# Side-chain substitutions in a minibinder against a Paenibacillus serine/threonine protein phosphatase

The target is a serine/threonine protein phosphatase from Paenibacillus, or possibly one domain of it.

Target sequence: MPTQEEYQEGLDNLARHHWEVDLVITHTCSTSTVTSLKEALGTPVEADELSDYLEHIQQRLTYRSWYFGHFHHDLLLPKNLRLIYHDVEKIGRD

Starting minibinder sequence: MKIKEALEKIEEKILELDKRMKERGINLEFEFFFKSSPPYIYFVTRNREAEKNFTEEEQKLLDELFKLFKLLVKAIDEELN

All structures here are predicted, and every judgement of binding rests on their computed scores rather than on measurement.

## 1. Lys67His/Ile76Leu

Lys67His/Ile76Leu, in the binder's third helix, leaves predicted binding essentially unchanged. Lys67 forms a salt bridge with target Glu89, whereas histidine hydrogen-bonds to the backbone of target Val88 and rests against Glu89 and Ile91. Leu76 only grazes target His27, against which isoleucine packs. Gains and losses may cancel, and the starting design remains the current lead.

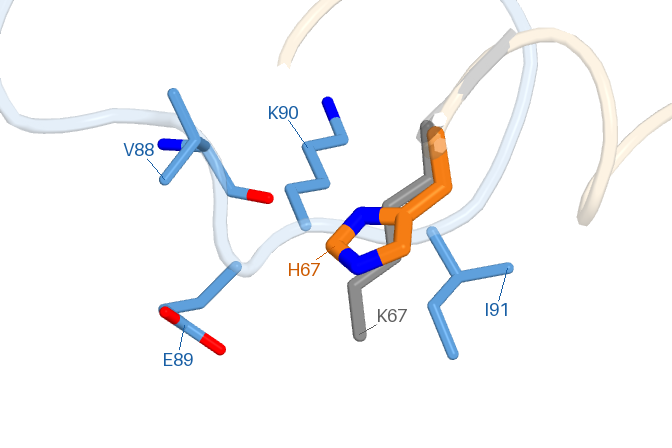
Lys67His beside target Val88, Glu89 and Ile91, with the old side chain gray, the new one orange and target residues blue. Only one of the repeated predictions is pictured each time, with dashes for its possible hydrogen bonds; the text goes by what most predictions agree on, which may be fewer bonds.

## 2. Phe33Gln/Lys70Glu

With Phe33Gln/Lys70Glu, predicted binding is sharply reduced, and the pair is dropped. The variant cannot be placed reliably on the target. In the current lead, Phe33 of the first strand touches target Asn13, while Lys70 of the third helix lies against target Tyr67, Ile84 and Val88. Either the lost ring or the reversed charge could be responsible.

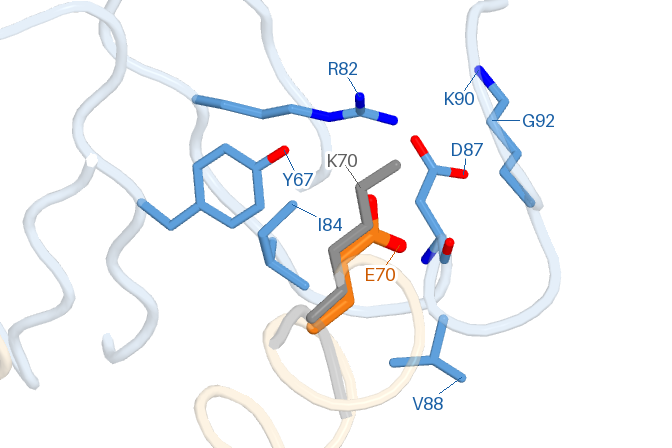
Lys70Glu with target Tyr67, Arg82, Ile84 and Val88.

## 3. Phe43Gln/Lys70Arg

Phe43Gln/Lys70Arg is far superior by the score and becomes the current lead. Arg70 retains lysine's packing against target Tyr67, Ile84 and Val88, and adds hydrogen bonds to Tyr67 and the Val88 backbone, plus a salt bridge with Asp94. Its broad guanidinium group can serve several partners at once, which may outweigh the continued proximity of the target's positive Arg82.

In the binder's second strand, Phe43 makes backbone hydrogen bonds with target Asp22 and Leu23, whereas Gln43 only brushes Val21 and Leu23. Arginine has the more obvious new contacts, but the gain cannot be assigned to either substitution alone.

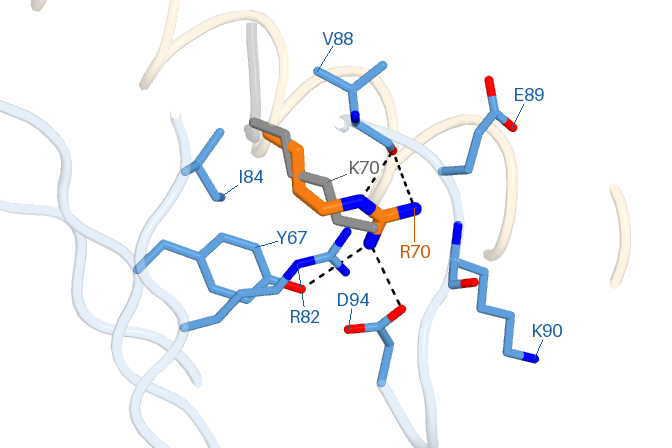
Lys70Arg among target Tyr67, Arg82, Ile84, Val88 and Asp94.

## 4. Phe33Met/Arg48Lys

Phe33Met/Arg48Lys gives a poorer predicted binder and is not kept. Phe33 now lies against target His17, but methionine finds no stable partner. Arg48, in the second helix, forms a salt bridge with target Asp22 and packs against Arg64. Lysine has the same charge yet scarcely reaches Asp22. Both positions lose contacts, so either may contribute.

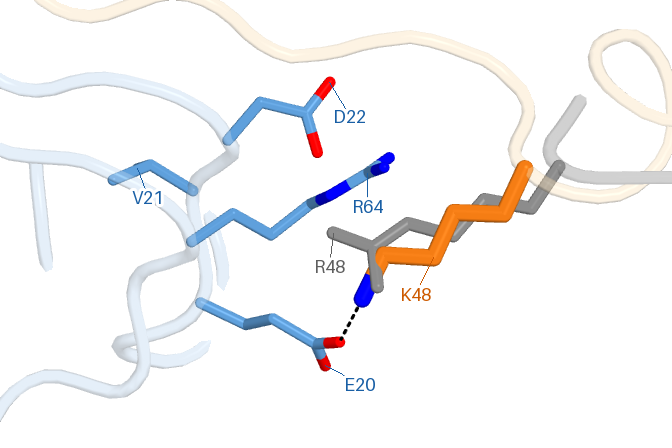
Arg48Lys near target Asp22 and Arg64.

## 5. Ser36His/Arg70Asp

Predicted binding falls steeply with Ser36His/Arg70Asp, and the current lead stands. No trustworthy arrangement of the complex emerges. Ser36, in a binder loop, has no persistent target contact to lose, whereas Arg70 has many. A short, negative aspartate would probably neither span the hydrophobic patch nor suit target Asp94, although interference from His36 is not excluded.

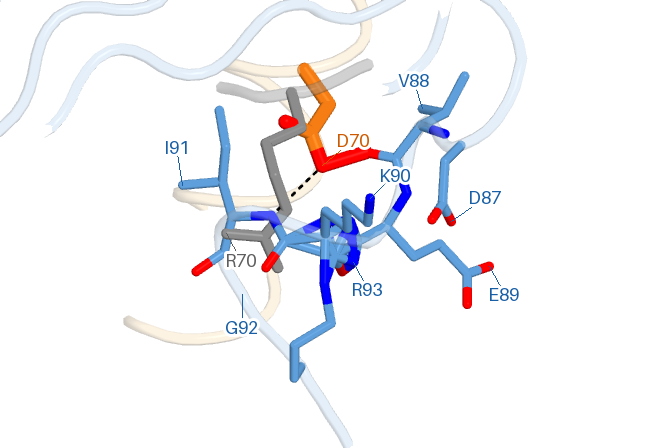
Arg70Asp with the target segment from Asp87 to Arg93.

## 6. Asp77Pro

Asp77Pro is markedly inferior by the score and is discarded. Asp77, late in the third helix, hydrogen-bonds to the backbone of target His70. Proline instead touches target Tyr85 and makes a backbone hydrogen bond to His72. The binder shifts, losing contacts with target Val88, Lys90 and Asp94. Proline lacks the amide hydrogen that a helix needs, so local distortion is a plausible cause.

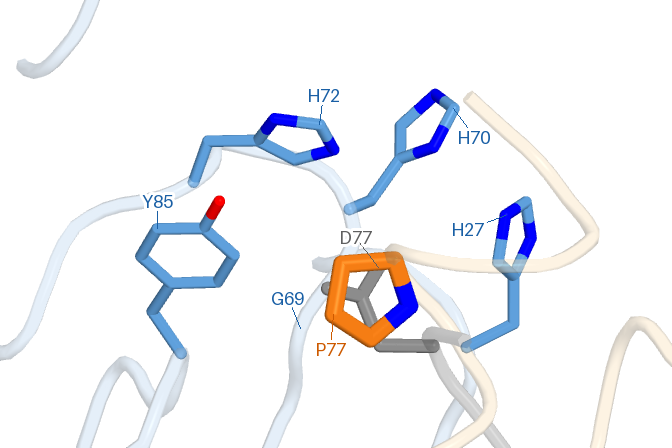
Asp77Pro near target His70, His72 and Tyr85.

## 7. Glu51Arg

Glu51Arg makes a much poorer predicted binder and is set aside. Glu51, in the second helix, has no lasting target contact in the current lead. Arginine brings a positive charge close to target Arg64, and binder Arg48 loses its contacts with target Asp22 and Arg64. Crowding of like charges may therefore disturb a neighbour's interactions.

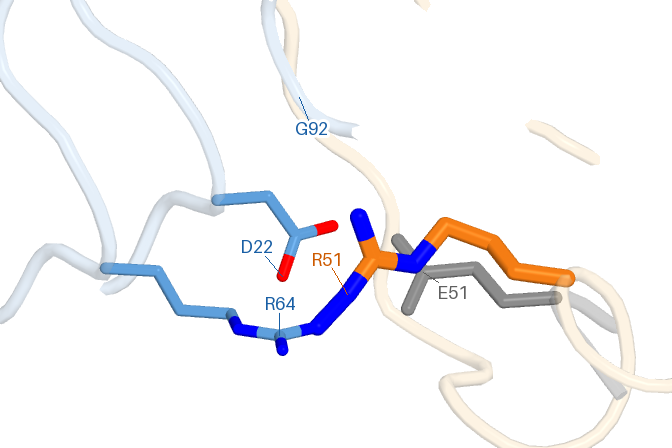
Glu51Arg near target Asp22 and Arg64, with the old binder laid onto the new pose.

## 8. Gln43Glu/Glu51Arg

Under Gln43Glu/Glu51Arg, predicted binding is greatly reduced, so neither substitution is retained. Glu43 exchanges glutamine's light contacts for a hydrogen bond to target Asn13. Arg51 now forms a salt bridge with target Asp22 but remains near Arg64. The new bonds do not rescue the design, and since Glu51Arg is costly alone, little can be concluded about Glu43.

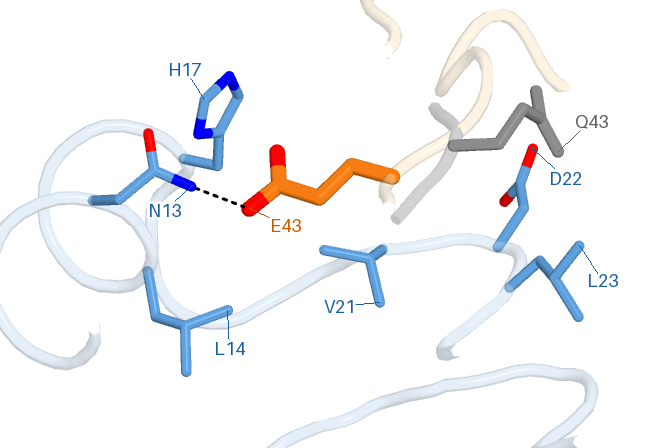
Gln43Glu with target Asn13, His17, Val21 and Leu23.

## 9. Tyr42Met

Tyr42Met is inferior by the score, leaving the current lead in place. Tyr42, in the second strand, only skims target Leu23 and Val24. Met42 packs against target Ile25 and pairs with its backbone, while binder Phe69 loses contact with target Tyr67. The local interface looks fuller, and the contacts do not readily explain the decline.

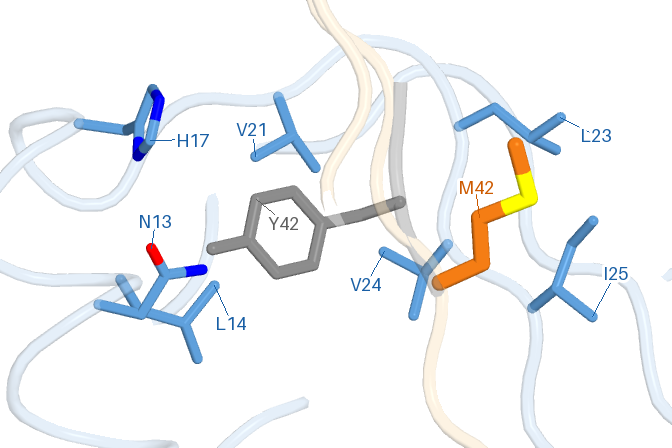
Tyr42Met beside target Leu23, Val24 and Ile25.

## 10. Arg48Ala/Leu72Gln

Arg48Ala/Leu72Gln severely reduces predicted binding and is abandoned. The position of the binder becomes uncertain. Alanine is too short and nonpolar to reproduce the contacts of Arg48 with target Asp22 and Arg64. Leu72, in the third helix, hardly meets target Ile25, but a polar replacement might unsettle the binder's own packing. The two effects cannot be separated.

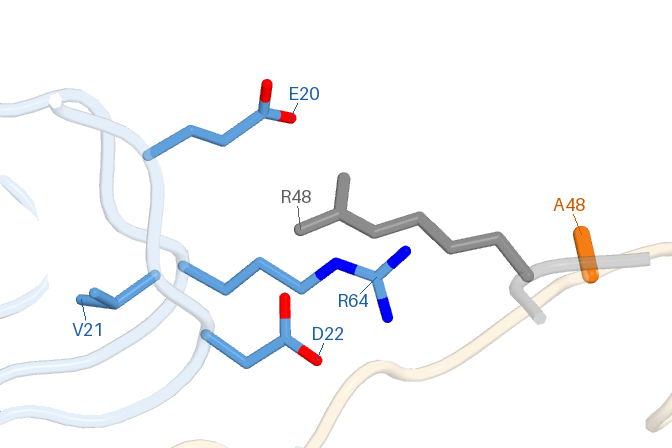
Arg48Ala near target Asp22 and Arg64, with the variant laid onto the earlier design's pose.

## 11. Pro38Trp/Arg48Gln

A poorer predicted binder results from Pro38Trp/Arg48Gln, which is not carried forward. In the loop before the second strand, tryptophan touches target Pro2 just as proline does, gaining no partner for its bulk. Gln48 hydrogen-bonds to target Asp22 but gives up the salt bridge and the packing against Arg64. That reduced contact or an altered loop shape could account for the result.

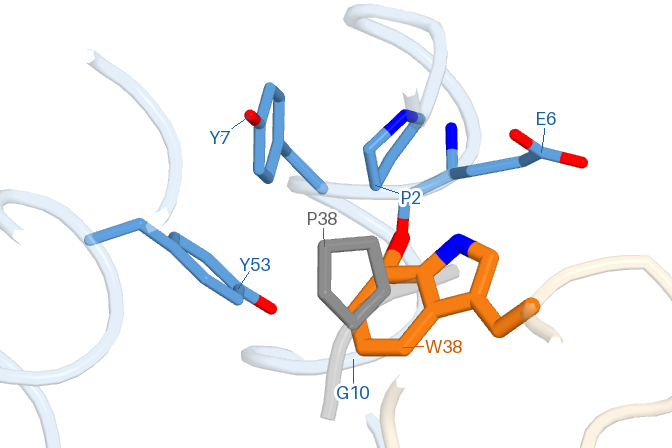
Pro38Trp near target Pro2, Tyr7 and Tyr53, with the old binder laid onto the new pose.

## 12. Arg70Pro

Arg70Pro is far inferior by the score, and arginine stays. Proline still touches target Tyr67 and Val88, and also Ile91, but both hydrogen bonds and the Asp94 salt bridge disappear. Binder Phe66 and Lys67 lose packing too. This single substitution shows that the position is sensitive, although the penalty may reflect helix disruption as well as the missing arginine.

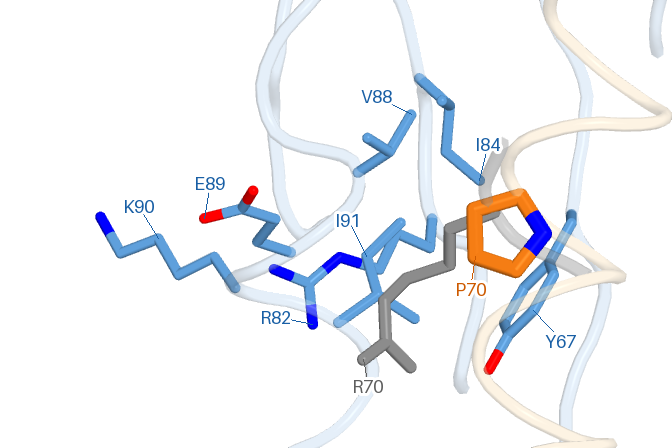
Arg70Pro among target Tyr67, Val88 and Ile91.

## 13. Phe33Met/Gln43Arg

With Phe33Met/Gln43Arg, predicted binding is strongly reduced, and the current lead is retained. Met33 again forfeits the contact with target His17. Arg43 does more than glutamine, hydrogen-bonding to target Asn13 and His17 and packing against His17 and Val21, but binder Arg70 loses its hydrogen bond to target Tyr67. Both variants containing Met33 fare worse, though neither isolates it.

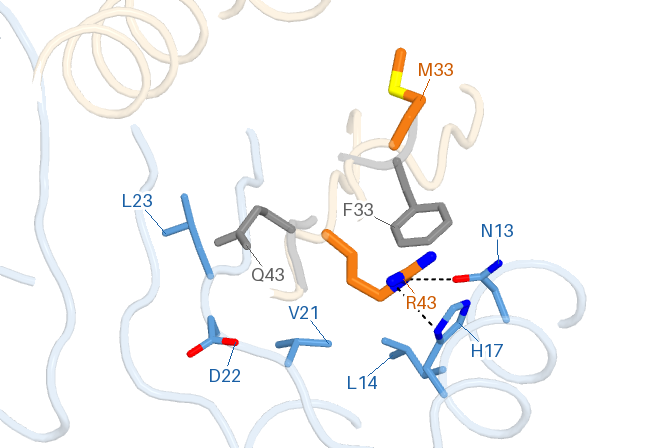
Gln43Arg and Phe33Met with target Asn13, His17 and Val21.

## 14. Pro39Val/Gln43Phe

Pro39Val/Gln43Phe yields a considerably poorer predicted binder and is not adopted. In the loop, a faint contact between Pro39 and target Tyr53 gives way to equally faint ones with Ile25, Thr26 and His27. Phe43 restores the original backbone pairing with target Asp22 and Leu23. This hints that the original strand alignment is less favorable, but Val39 could also be responsible.

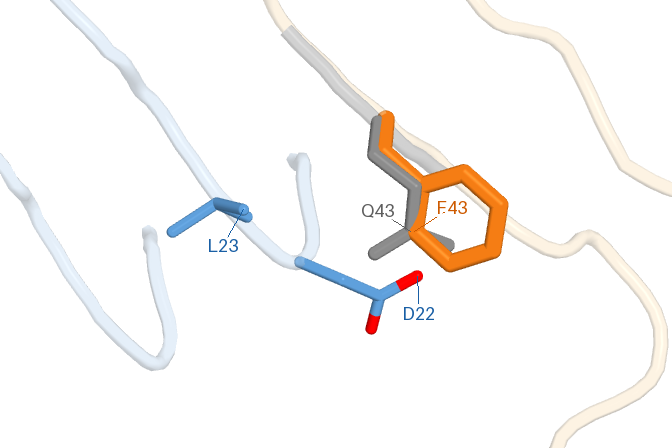
Gln43Phe beside target Asp22 and Leu23.

## 15. Ile41Phe

Predicted binding is improved by Ile41Phe, and this variant becomes the current lead. Ile41, in the second strand, makes only marginal contact with target Val24 and Ile25. Phenylalanine packs against Val24 and Thr26 on the target's strand and against Leu14, Leu54 and Ile57 on its helices. Filling this largely hydrophobic pocket probably explains the gain, which here belongs to a single substitution.

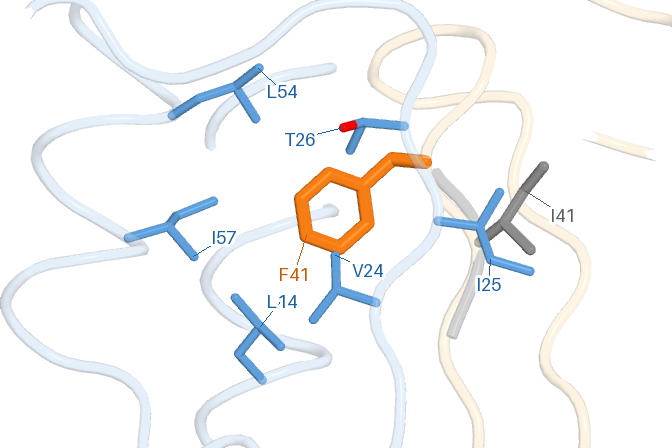
Ile41Phe among target Leu14, Val24, Thr26, Leu54 and Ile57, with the old binder laid onto the new pose.

## 16. Arg48Tyr

Arg48Tyr is roughly level with the current lead by the score, so arginine is kept. Tyrosine loses the salt bridge with target Asp22 and a hydrogen bond to the Asp94 backbone. However, it packs against and hydrogen-bonds to both Asp22 and Arg64, without placing a positive charge beside the latter. Reach and hydrogen bonding appear to matter more here than charge.

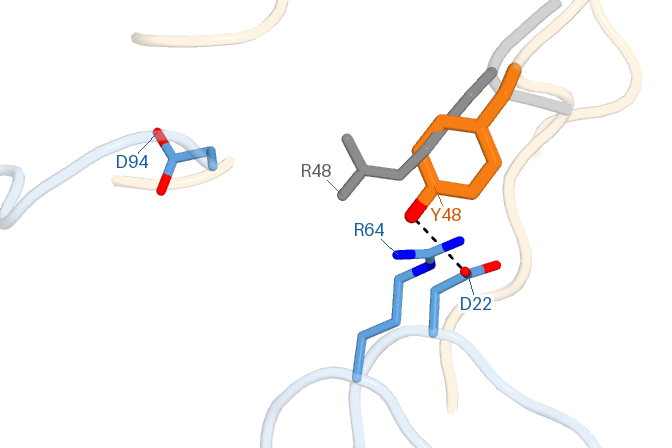
Arg48Tyr with target Asp22, Arg64 and Asp94.

## 17. Phe41Leu/Lys67Leu

Phe41Leu/Lys67Leu leaves predicted binding about the same and does not replace the current lead. Leu41 keeps the contact with target Ile57, but otherwise trades phenylalanine's partners for Gly10 and Tyr53. Leu67 preserves lysine's packing against target Val88 while losing the salt bridge with Glu89. As in step 1, that bridge seems dispensable.

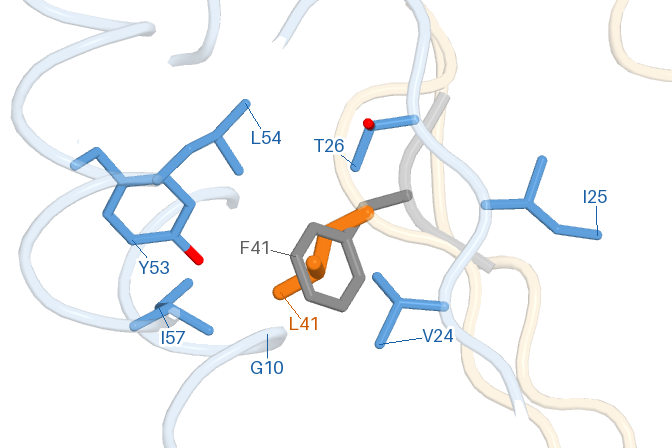
Phe41Leu near target Gly10, Tyr53 and Ile57.

## 18. Phe41Leu

Phe41Leu alone is a comparable predicted binder, and Phe41 is retained. Leucine again lies against target Gly10, Tyr53 and Ile57, while binder Gln43 moves from target Val21 toward Gly10, Asn13 and Leu14. An aromatic ring is apparently unnecessary. Leucine may fit where isoleucine does less well because it branches farther from the backbone. The result also suggests that Lys67Leu has little effect in step 17.

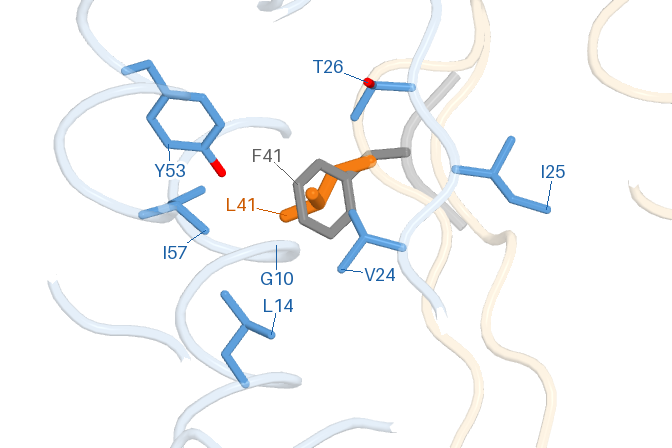
Phe41Leu among target Gly10, Leu14, Val24, Tyr53 and Ile57.

## The resulting design

The best design comes from step 15 and carries Ile41Phe/Phe43Gln/Lys70Arg. It is far superior to the starting design by the score, and its interface is predicted with confidence.

Final sequence: MKIKEALEKIEEKILELDKRMKERGINLEFEFFFKSSPPYFYQVTRNREAEKNFTEEEQKLLDELFKLFRLLVKAIDEELN

Its second strand has slipped by one residue along the target. Binder Tyr42 and Val44 now make the backbone hydrogen bonds to target Ile25, Asp22 and Leu23 that originally belong to positions 41 and 43. This shift plausibly turns the side chain at 41 toward the pocket.

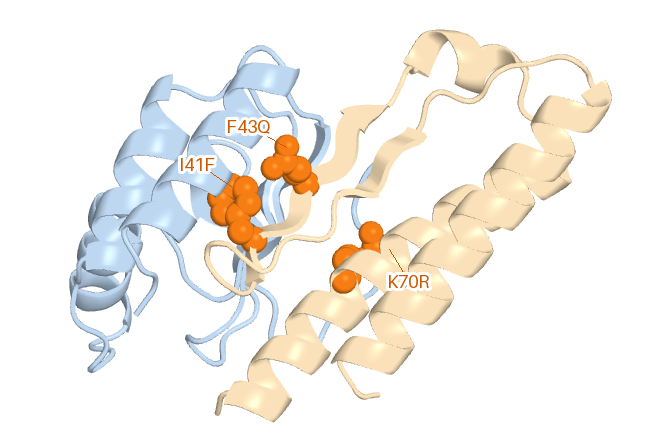
The whole final complex, with the target pale blue, the binder pale orange and side chains that differ from the start shown as orange spheres.

## What the predictions favor against this target

The predictions favor a binder that pairs a strand with target residues 22 to 25 and lays a helix alongside. On that strand, position 41 calls for a sizeable hydrophobic side chain, phenylalanine or leucine, directed toward target Ile57. Tyrosine is preferred to methionine at 42. Glutamine is the best-supported choice at 43, although it is never tested alone.

On the third helix, the models favor arginine at 70, long enough to cover target Tyr67, Ile84 and Val88 and reach Asp94. Binder Phe66, Phe69 and Val73 provide surrounding hydrophobic packing, while Ile76, Asp77 and Leu80 meet target His27. Of these supporting positions, only 76 and 77 are varied. Position 67 appears permissive. On the second helix, position 48 suits a long hydrogen-bonding side chain, arginine or tyrosine, that contacts both target Asp22 and Arg64.

The clearest things to avoid are proline at helical positions 70 and 77, and arginine at 51, near target Arg64. Acidic residues at 70, smaller residues at 48 and replacements of Phe33 also accompany reduced predicted binding, though only in paired substitutions. An added hydrogen bond or salt bridge does not by itself make a better predicted binder, and each should be weighed against the contacts lost around it.